# Design review: a minibinder against a LytR/AlgR family regulator

## The starting design and how it sits

The target is a LytR/AlgR family response regulator transcription factor from an unclassified Aquirufa, possibly just one domain of it. The binder is a helical miniprotein of 64 residues.

Target sequence: MKTTLKLPELQSCLISDVIYIEGKSNYSIIYTKTAEPITMAKTLKKFESQLRLHPFLRIHKSYLINQAHLTSQSLSPENSLQLSNGTILPVSRRKREQIKKSL

Starting design: NNYLSEEDLQEFKRILERAKKFYGDEEEAINYAKGKLDLILQKRNPGGYVFDEQIKDFLRKLNQ

Predicted complex (target, then binder):
């Protein structure tokens, strides 16, 4: 199982450091624990496939989250999900319940 | 459609030229550069966004 994600300009990051990935139409932005956000010309669908052996969950058409960064406190806000970096993302009731069961 | 300044377009051009060194597909290099510019604009003006039409027009003029 791969532990690093290859990035542009001969860089890489630990997959465990990825908090979430935001998808735009033709590119994605990777948010990590320690670095500035990273842009890649890759879709969320491709990331979802690449990271299928890791605990990532598609919670929205625009968001792929790393469940390893979630705690019970991530569910404190109603109708949303708070990530470890403080970011608050929209989440459906069904996906919120799915996350609650996996914690 | 009008929120990219000339400085923004020159920054896009600089990013694009760098991206061509590691993306073999020009479309991927363009999409990477749009994403980098988007991050820059969001830091400067939260809620800002990159307009595809301005980028398309800029690229067309570069090829003249």
């Amino acid at each position: 199982m791969k532990t690093t994600l290859k990035l542009p300009e001969l860089q890489s990051c630990l997959i465990s450091d990825v908090i979430y990935i935001e998808g735009k139409s033709n590119y994605s932005i990777i948010y990590t624990k320690t670095a500035e956000p990273i842009t890649m010309a890759k879709t969320l669908k491709k990331f979802e496939s690449q990271l299928r052996l890791h605990p990532f969950l598609r919670i929205h058409k625009s968001y792929l989250i790393n469940q390893a960064h979630l705690t019970s406190q991530s569910l404190s806000p109603e109708n949303s999900l708070q990530l470890s970096n403080g970011t608050i993302l929209p989440v459906s009731r069904r996906k919120r319940e799915q996350i609650k069961k996996s914690l | 459609n009008n929120y990219l300044s000339e400085e923004d377009l020159q920054e896009f051009k600089r990013i694009l030229e760098r991206a061509k060194k590691f993306y073999g597909d020009e479309e991927e290099a363009i999409n990477y550069a749009k994403g980098k510019l988007d991050l820059i604009l969001q830091k400067r003006n939260p809620g800002g966004y990159v307009f595809d039409e301005q980028i398309k027009d800029f690229l067309r003029k570069l090829n003249q």

The binder's second helix lies against target strands carrying Ile29 and Thr39, and reaches the target loop from Lys24 to Tyr27. Its first helix and the following loop meet target Pro8, Glu9 and Ala41. Salt bridges join binder Arg18, Asp38 and Lys43 to target Glu9, Lys24 and Glu36, respectively.

All structures and binding effects here are computed estimates that only experiments could confirm. Each round edits the binder and is compared with the incumbent, the best design up to that point.

## The Pro8–Glu9 patch and the binder's periphery

Round 1 combines Phe22Ile, Tyr32Arg and Asp38Gly. Phe22 rests on target Pro8 and Glu9, Tyr32 on target Pro8 and Thr39, and Asp38 bonds with target Lys24 and Tyr27. The variant ranks lower and cannot be placed reliably. Losing two rings and a carboxylate together may remove too much support.

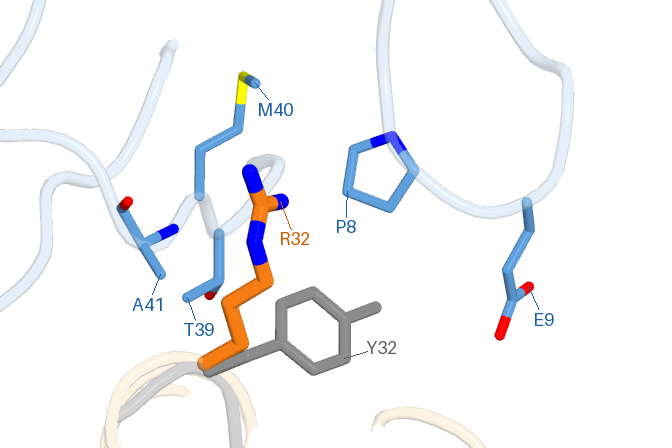
Tyr32Arg near target Pro8, Glu9 and Thr39, overlaid on the earlier pose, with the old side chain gray, the new one orange and target residues blue. Each close-up shows one of several predicted models, with close polar atoms joined by dashes; the description keeps to bonds found in a majority of the models.

Round 2 tries Arg18Met, Phe22Arg and Tyr32Phe, changing the salt-bridge partner of target Glu9 and both rings against target Pro8. Predicted binding is weaker, and the pose is uncertain. Methionine cannot pair with a charge and phenylalanine lacks tyrosine's hydroxyl, but neither loss is tested alone.

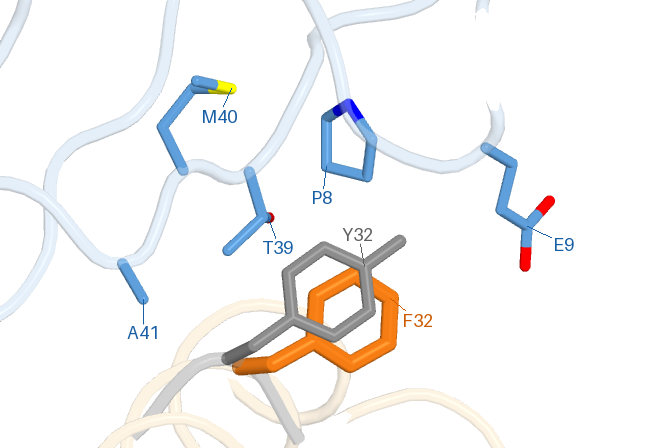
Tyr32Phe beside target Pro8, Glu9 and Thr39.

Round 3 makes Gly24Asp in a loop, with Asp57Arg and Asn63Gln in the third helix. None of the old residues keeps steady contact with the target. This design ranks higher and becomes the incumbent. The new residues also stay clear, so contacts do not explain the gain; an effect on the binder's own fold is possible.

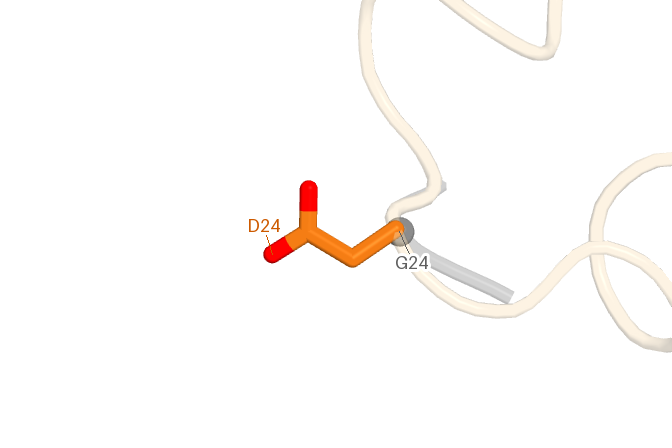
Gly24Asp, with no target residue near enough to draw.

## The second helix and the strands around Thr39

Round 4 brings Arg18Tyr, Glu28Gln and Lys36Gln. In the incumbent, Arg18 only grazes target Glu9, Glu28 grazes target Ala41, and Lys36 lies against target Thr39. The set is predicted to be damaging and yields no dependable pose. Removing positive charge near target Glu9 could contribute.

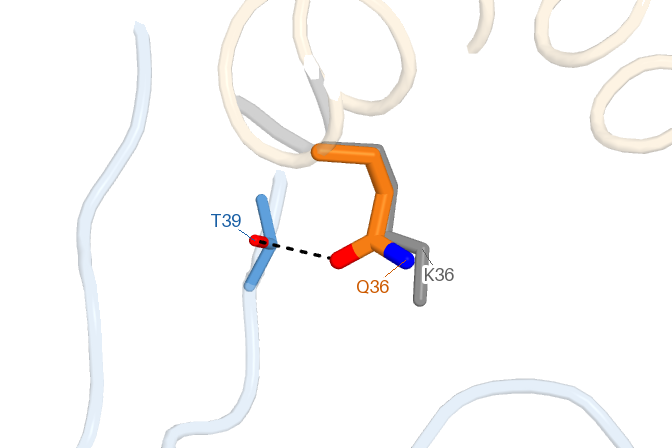
Lys36Gln next to target Thr39.

In round 5, Phe22Met, Lys36Arg and Asp38Glu alter the contacts with target Pro8 and Glu9, Thr39, and Lys24 and Tyr27, respectively. Predicted binding is far weaker, with no clear docking position. Glutamate keeps aspartate's charge but reaches farther, which may spoil the polar geometry.

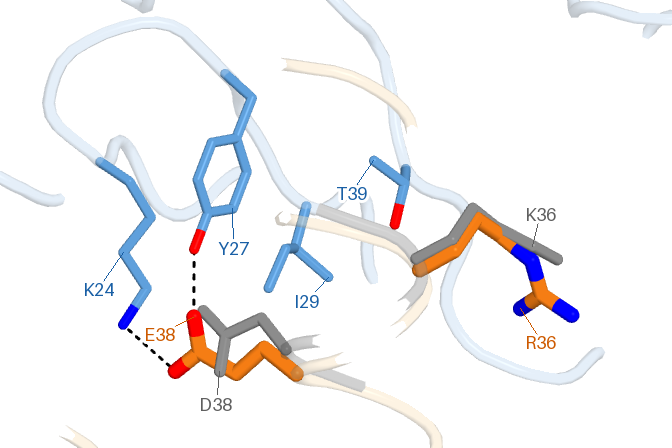
Asp38Glu and Lys36Arg with target Lys24, Tyr27, Ile29 and Thr39.

Round 6 pairs Lys36Arg, over target Thr39, with Leu39Ala, where leucine covers target Ile29 and Pro37. The pair is predicted to destabilize the complex, and placement is unreliable. Alanine probably leaves that hydrophobic patch underfilled, though arginine may share the blame.

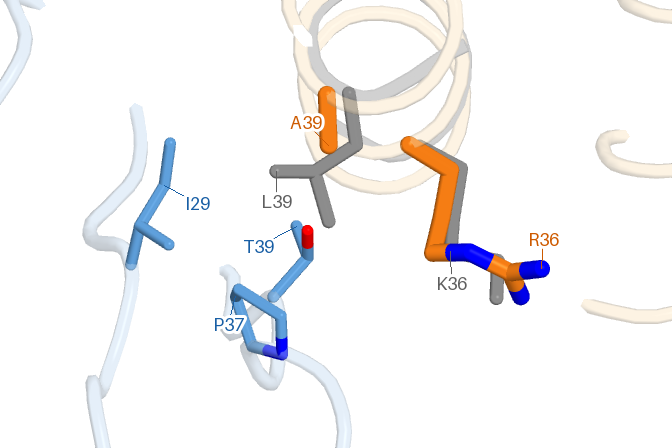
Leu39Ala and Lys36Arg facing target Ile29, Pro37 and Thr39.

Round 7 tests Phe22Leu, Lys36Arg and Phe51Val. The first two positions meet target Pro8, Glu9 and Thr39, while loop residue Phe51 brushes target Tyr27. The design ranks lower, its pose unresolved. Arg36 recurs in these weaker variants, suggesting that its broad charged tip suits the site poorly, but it is never isolated.

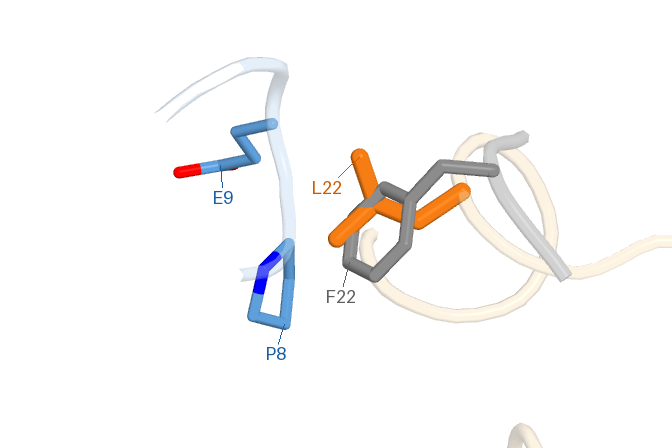
Phe22Leu beside target Pro8 and Glu9.

Round 8 applies Phe22Tyr, Tyr32Arg and Leu39Ile to the rings on target Pro8 and the leucine on target Ile29 and Pro37. It ranks far lower, without a trustworthy pose. Arginine may replace a ring poorly against proline, and isoleucine's branch near the backbone may fit less well than leucine's.

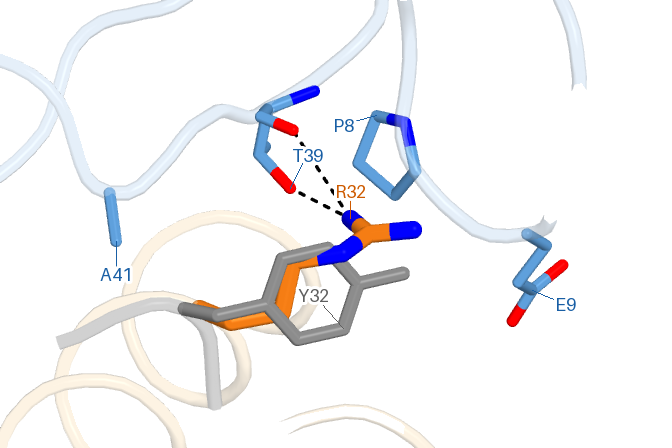
Tyr32Arg near target Pro8, Glu9, Thr39 and Ala41.

## The Lys24–Tyr27 loop and the adjoining strands

Round 9 introduces Asn31Tyr, Leu39Met and Phe51Tyr, at positions touching target Asn26, target Ile29 and Pro37, and, lightly, target Tyr27. The edits are predicted to be tolerated: the ranking is about level, and the incumbent stays.

Tyr31 and Met39 keep their predecessors' partners, while Tyr51 has no lasting contact. Binder Tyr23 gains a hydrogen bond to the backbone of target Ala41. Meanwhile, binder Lys34 leaves target Tyr27, Gly35 loses its backbone hydrogen bond to target Thr39, and Asp38 loses its salt bridge to target Lys24. Flexible, nonpolar methionine seems a workable substitute for leucine.

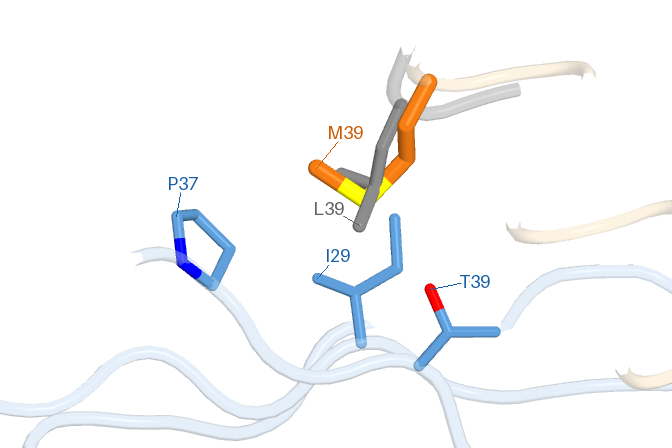
Leu39Met against target Ile29, Pro37 and Thr39.

Round 10 combines Glu28Gln, Asp38Glu and Phe51Leu. Glu28 and Phe51 skim target Ala41 and Tyr27, whereas Asp38 bonds with target Lys24 and Tyr27. Predicted binding weakens, and the binder's position is in doubt. As in round 5, the longer acid is a plausible cause.

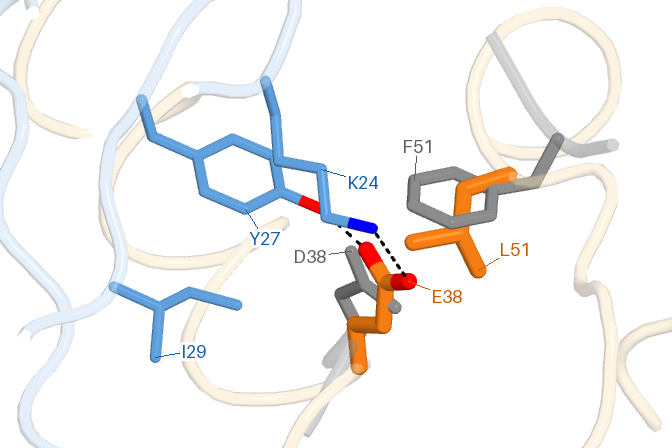
Asp38Glu and Phe51Leu near target Lys24, Tyr27 and Ile29.

Round 11 makes Tyr23Trp, Tyr32Met and Asp38Ala, changing the ring on target Ala41, the ring on target Pro8 and Thr39, and the acid at target Lys24 and Tyr27. The combination is predicted to be highly damaging, and no convincing pose emerges. Alanine cannot make aspartate's polar bonds, and tryptophan may be too bulky.

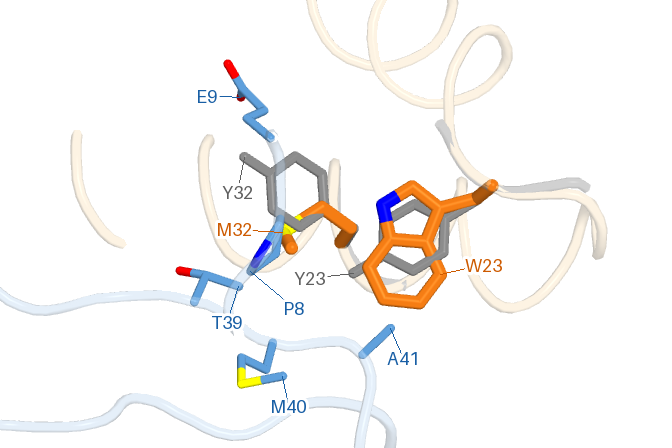
Tyr23Trp and Tyr32Met, overlaid on the earlier pose, near target Pro8, Glu9, Thr39 and Ala41.

## The surface between Tyr27 and Thr39

Round 12 pairs Tyr23Phe with Gly35Ser. Tyr23 sits against target Ala41, and the backbone of Gly35 hydrogen-bonds to target Thr39. The variant ranks far lower and cannot be docked with certainty. Glycine lets a helix approach closely, so even serine may crowd the target, although the missing tyrosine hydroxyl could also matter.

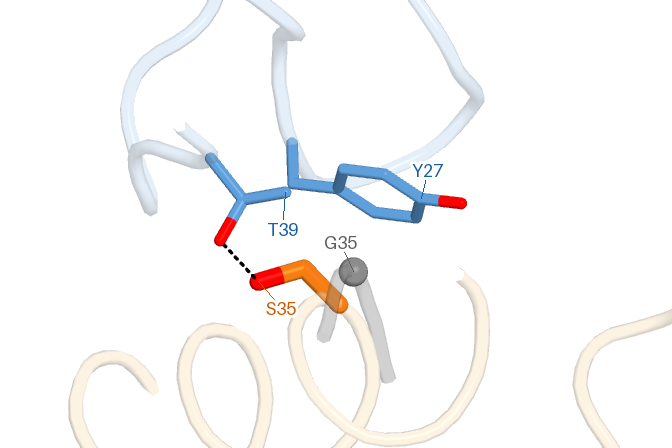
Gly35Ser by target Tyr27 and Thr39.

Round 13 tries Tyr32His, Gly35Lys and Gln42Ile. Tyr32 and Gly35 both meet target Thr39, and Gln42 lightly contacts target Lys24, Ile29 and Tyr31. These edits are predicted to destabilize the complex greatly, leaving its arrangement unclear. A long lysine probably has no room where glycine sat.

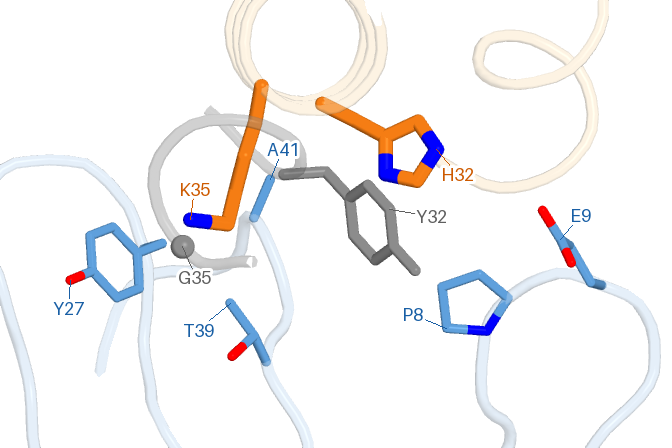
Tyr32His and Gly35Lys with target Pro8, Glu9, Tyr27 and Thr39.

Round 14 brings Tyr32Thr, Lys36Leu and Asp38Asn, replacing both side chains that lie on target Thr39 and the partner of target Lys24. Predicted binding is much weaker, with no reliable placement. Threonine offers less surface than tyrosine and asparagine lacks aspartate's charge; either could mask leucine's own effect.

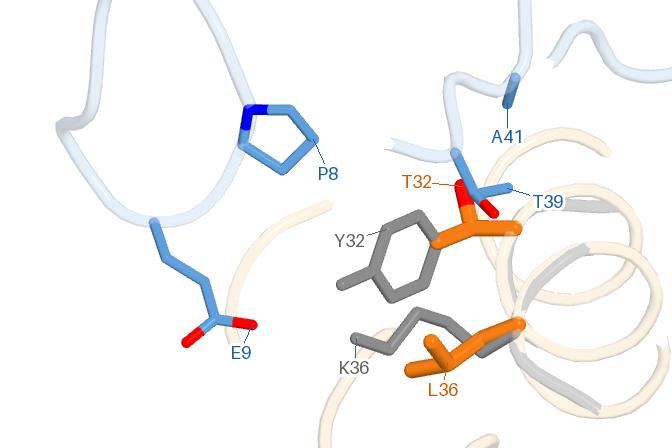
Tyr32Thr and Lys36Leu, overlaid on the earlier pose, near target Pro8, Glu9 and Thr39.

Round 15 tests Ile15Leu, Arg18Lys and Gly35Ala. Ile15 has no steady target partner, Arg18 grazes target Glu9, and Gly35 bonds to target Thr39. The design ranks far lower, and its pose is doubtful. Two edits are conservative, so the inference is that even a methyl group at position 35 obstructs the approach.

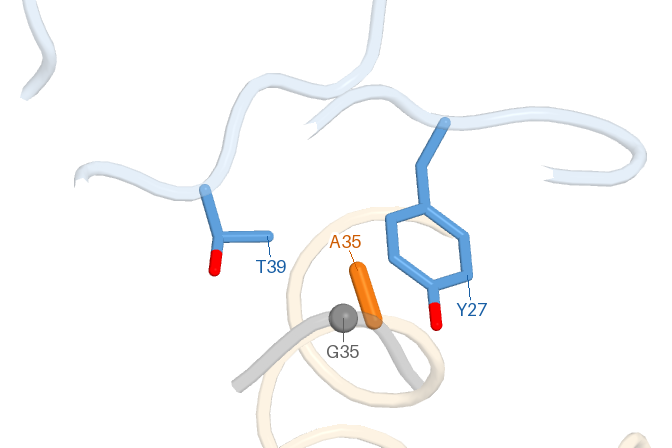
Gly35Ala by target Tyr27 and Thr39.

## Glu9, Thr39 and the first two helices

Round 16 combines Ile15Leu, Lys21Arg and Lys36Leu. Of the old residues, only Lys36 holds a contact, with target Thr39. Predicted binding is far stronger, and this design becomes the incumbent.

Leu36 stays on target Thr39, while Leu15 and Arg21 remain off the interface. Binder Leu39 now also reaches target Ile38 and Thr39, and Tyr32 reaches target Glu9. Binder Phe22 leaves target Pro8, and the Gly35 backbone bond disappears. Leucine plausibly covers threonine's methyl group without bringing a charge, letting the helix settle differently, but the three edits share the credit.

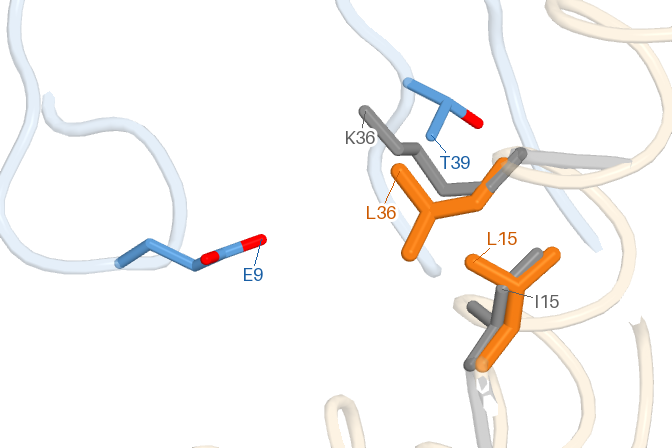
Lys36Leu and Ile15Leu with target Glu9 and Thr39.

Round 17 pairs Phe22Asn with Gly48Asp. Phe22 now touches only target Glu9, and loop residue Gly48 has no stable contact. The pair is predicted to be advantageous and is carried forward. Asn22 keeps the contact with target Glu9, while Asp48 makes none. A small polar amide may suit that acidic neighbor better than a ring does, though the contact pattern alone does not explain the gain.

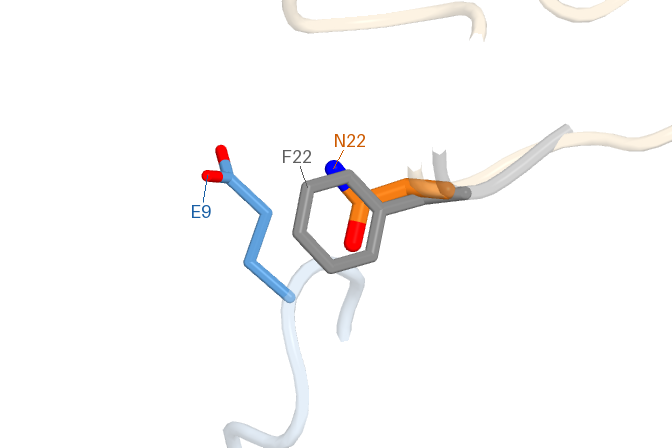
Phe22Asn beside target Glu9.

Round 18 makes Arg21Lys, Asn22Phe and Leu36Lys, restoring starting residues. Arg21 is off the interface, Asn22 touches target Glu9, and Leu36 touches target Thr39. The variant ranks far lower.

Lys21 stays clear, Lys36 meets target Thr39, Phe22 regains target Pro8, and the Gly35 backbone bond returns. However, binder Arg18 and Tyr32 no longer lie against target Glu9, nor Tyr23 against target Ala41. Since Leu15 and Asp48 remain, positions 21, 22 and 36 appear important as a group.

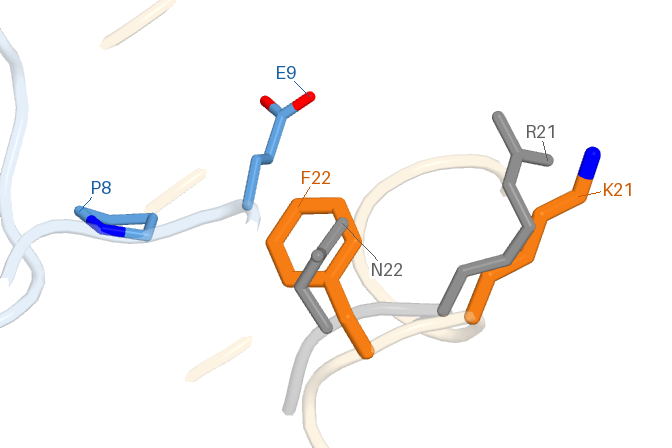
Asn22Phe and Arg21Lys with target Pro8 and Glu9.

Round 19 introduces Asn22Leu, Glu28Leu and Gly35Asp. Asn22 touches target Glu9, Glu28 skims target Ala41, and Gly35 lies just within reach of target Tyr27 and Thr39. The set is predicted to be severely damaging and gives no settled pose. Crowding at position 35 is again a likely cause, possibly compounded by a nonpolar residue beside target Glu9.

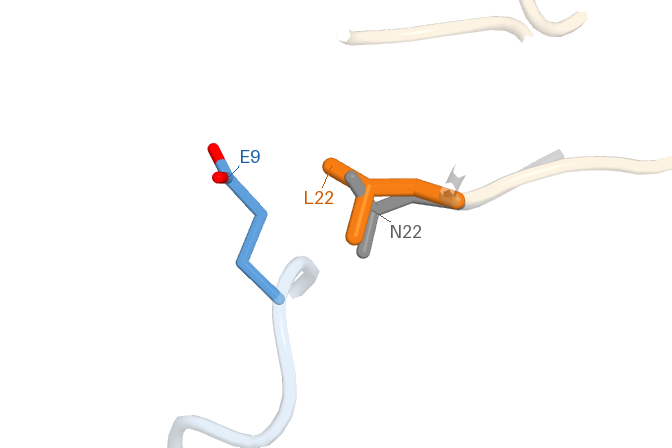
Asn22Leu, overlaid on the earlier pose, beside target Glu9.

## What this target wants from a binder

The best design comes from round 17. It ranks far higher than the start, has a confidently predicted interface, and carries Ile15Leu, Lys21Arg, Phe22Asn, Gly24Asp, Lys36Leu, Gly48Asp, Asp57Arg and Asn63Gln.

Final design: NNYLSEEDLQEFKRLLERAKRNYDDEEEAINYAKGLLDLILQKRNPGDYVFDEQIKRFLRKLQQ

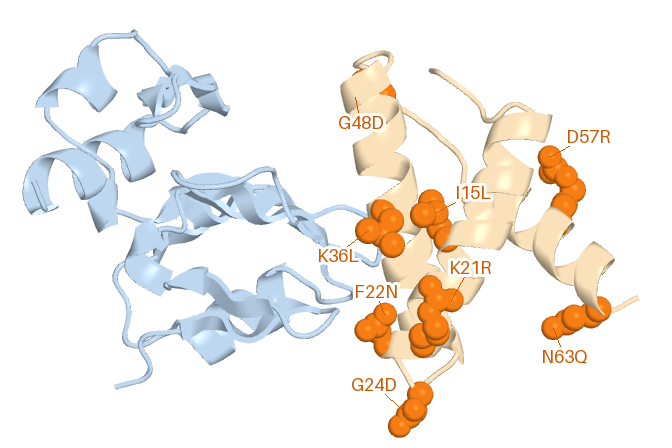
The final complex, with the target pale blue, the binder pale orange and side chains that differ from the start as orange spheres.

Because edits always came in groups, preferences at single positions are inferences. Along the target strands, the predictions favor a close, nonpolar face: binder Gly35 for clearance, Leu36 on target Thr39, and Leu39 across target Ile29, Pro37, Ile38 and Thr39. Methionine appears acceptable at position 39.

Around target Pro8 and Glu9, they favor tyrosines and polar partners. Binder Tyr32 covers both and hydrogen-bonds to the glutamate, while Tyr23 spans target Pro8 and Ala41. Binder Arg18 forms a salt bridge with target Glu9, and Asn22 sits alongside.

At the target's Lys24–Tyr27 loop, they favor a short acid, binder Asp38, bonding with target Lys24 and Tyr27. Binder Lys34 and Asp52 add hydrogen bonds to target Asn26 and Ser25, respectively.

The predictions argue against any side chain at binder position 35, arginine at 36, alanine or isoleucine at 39, and replacing Arg18, Tyr23, Tyr32 or Asp38. Every variant containing one of those changes ranks lower, even when the substitution looks conservative.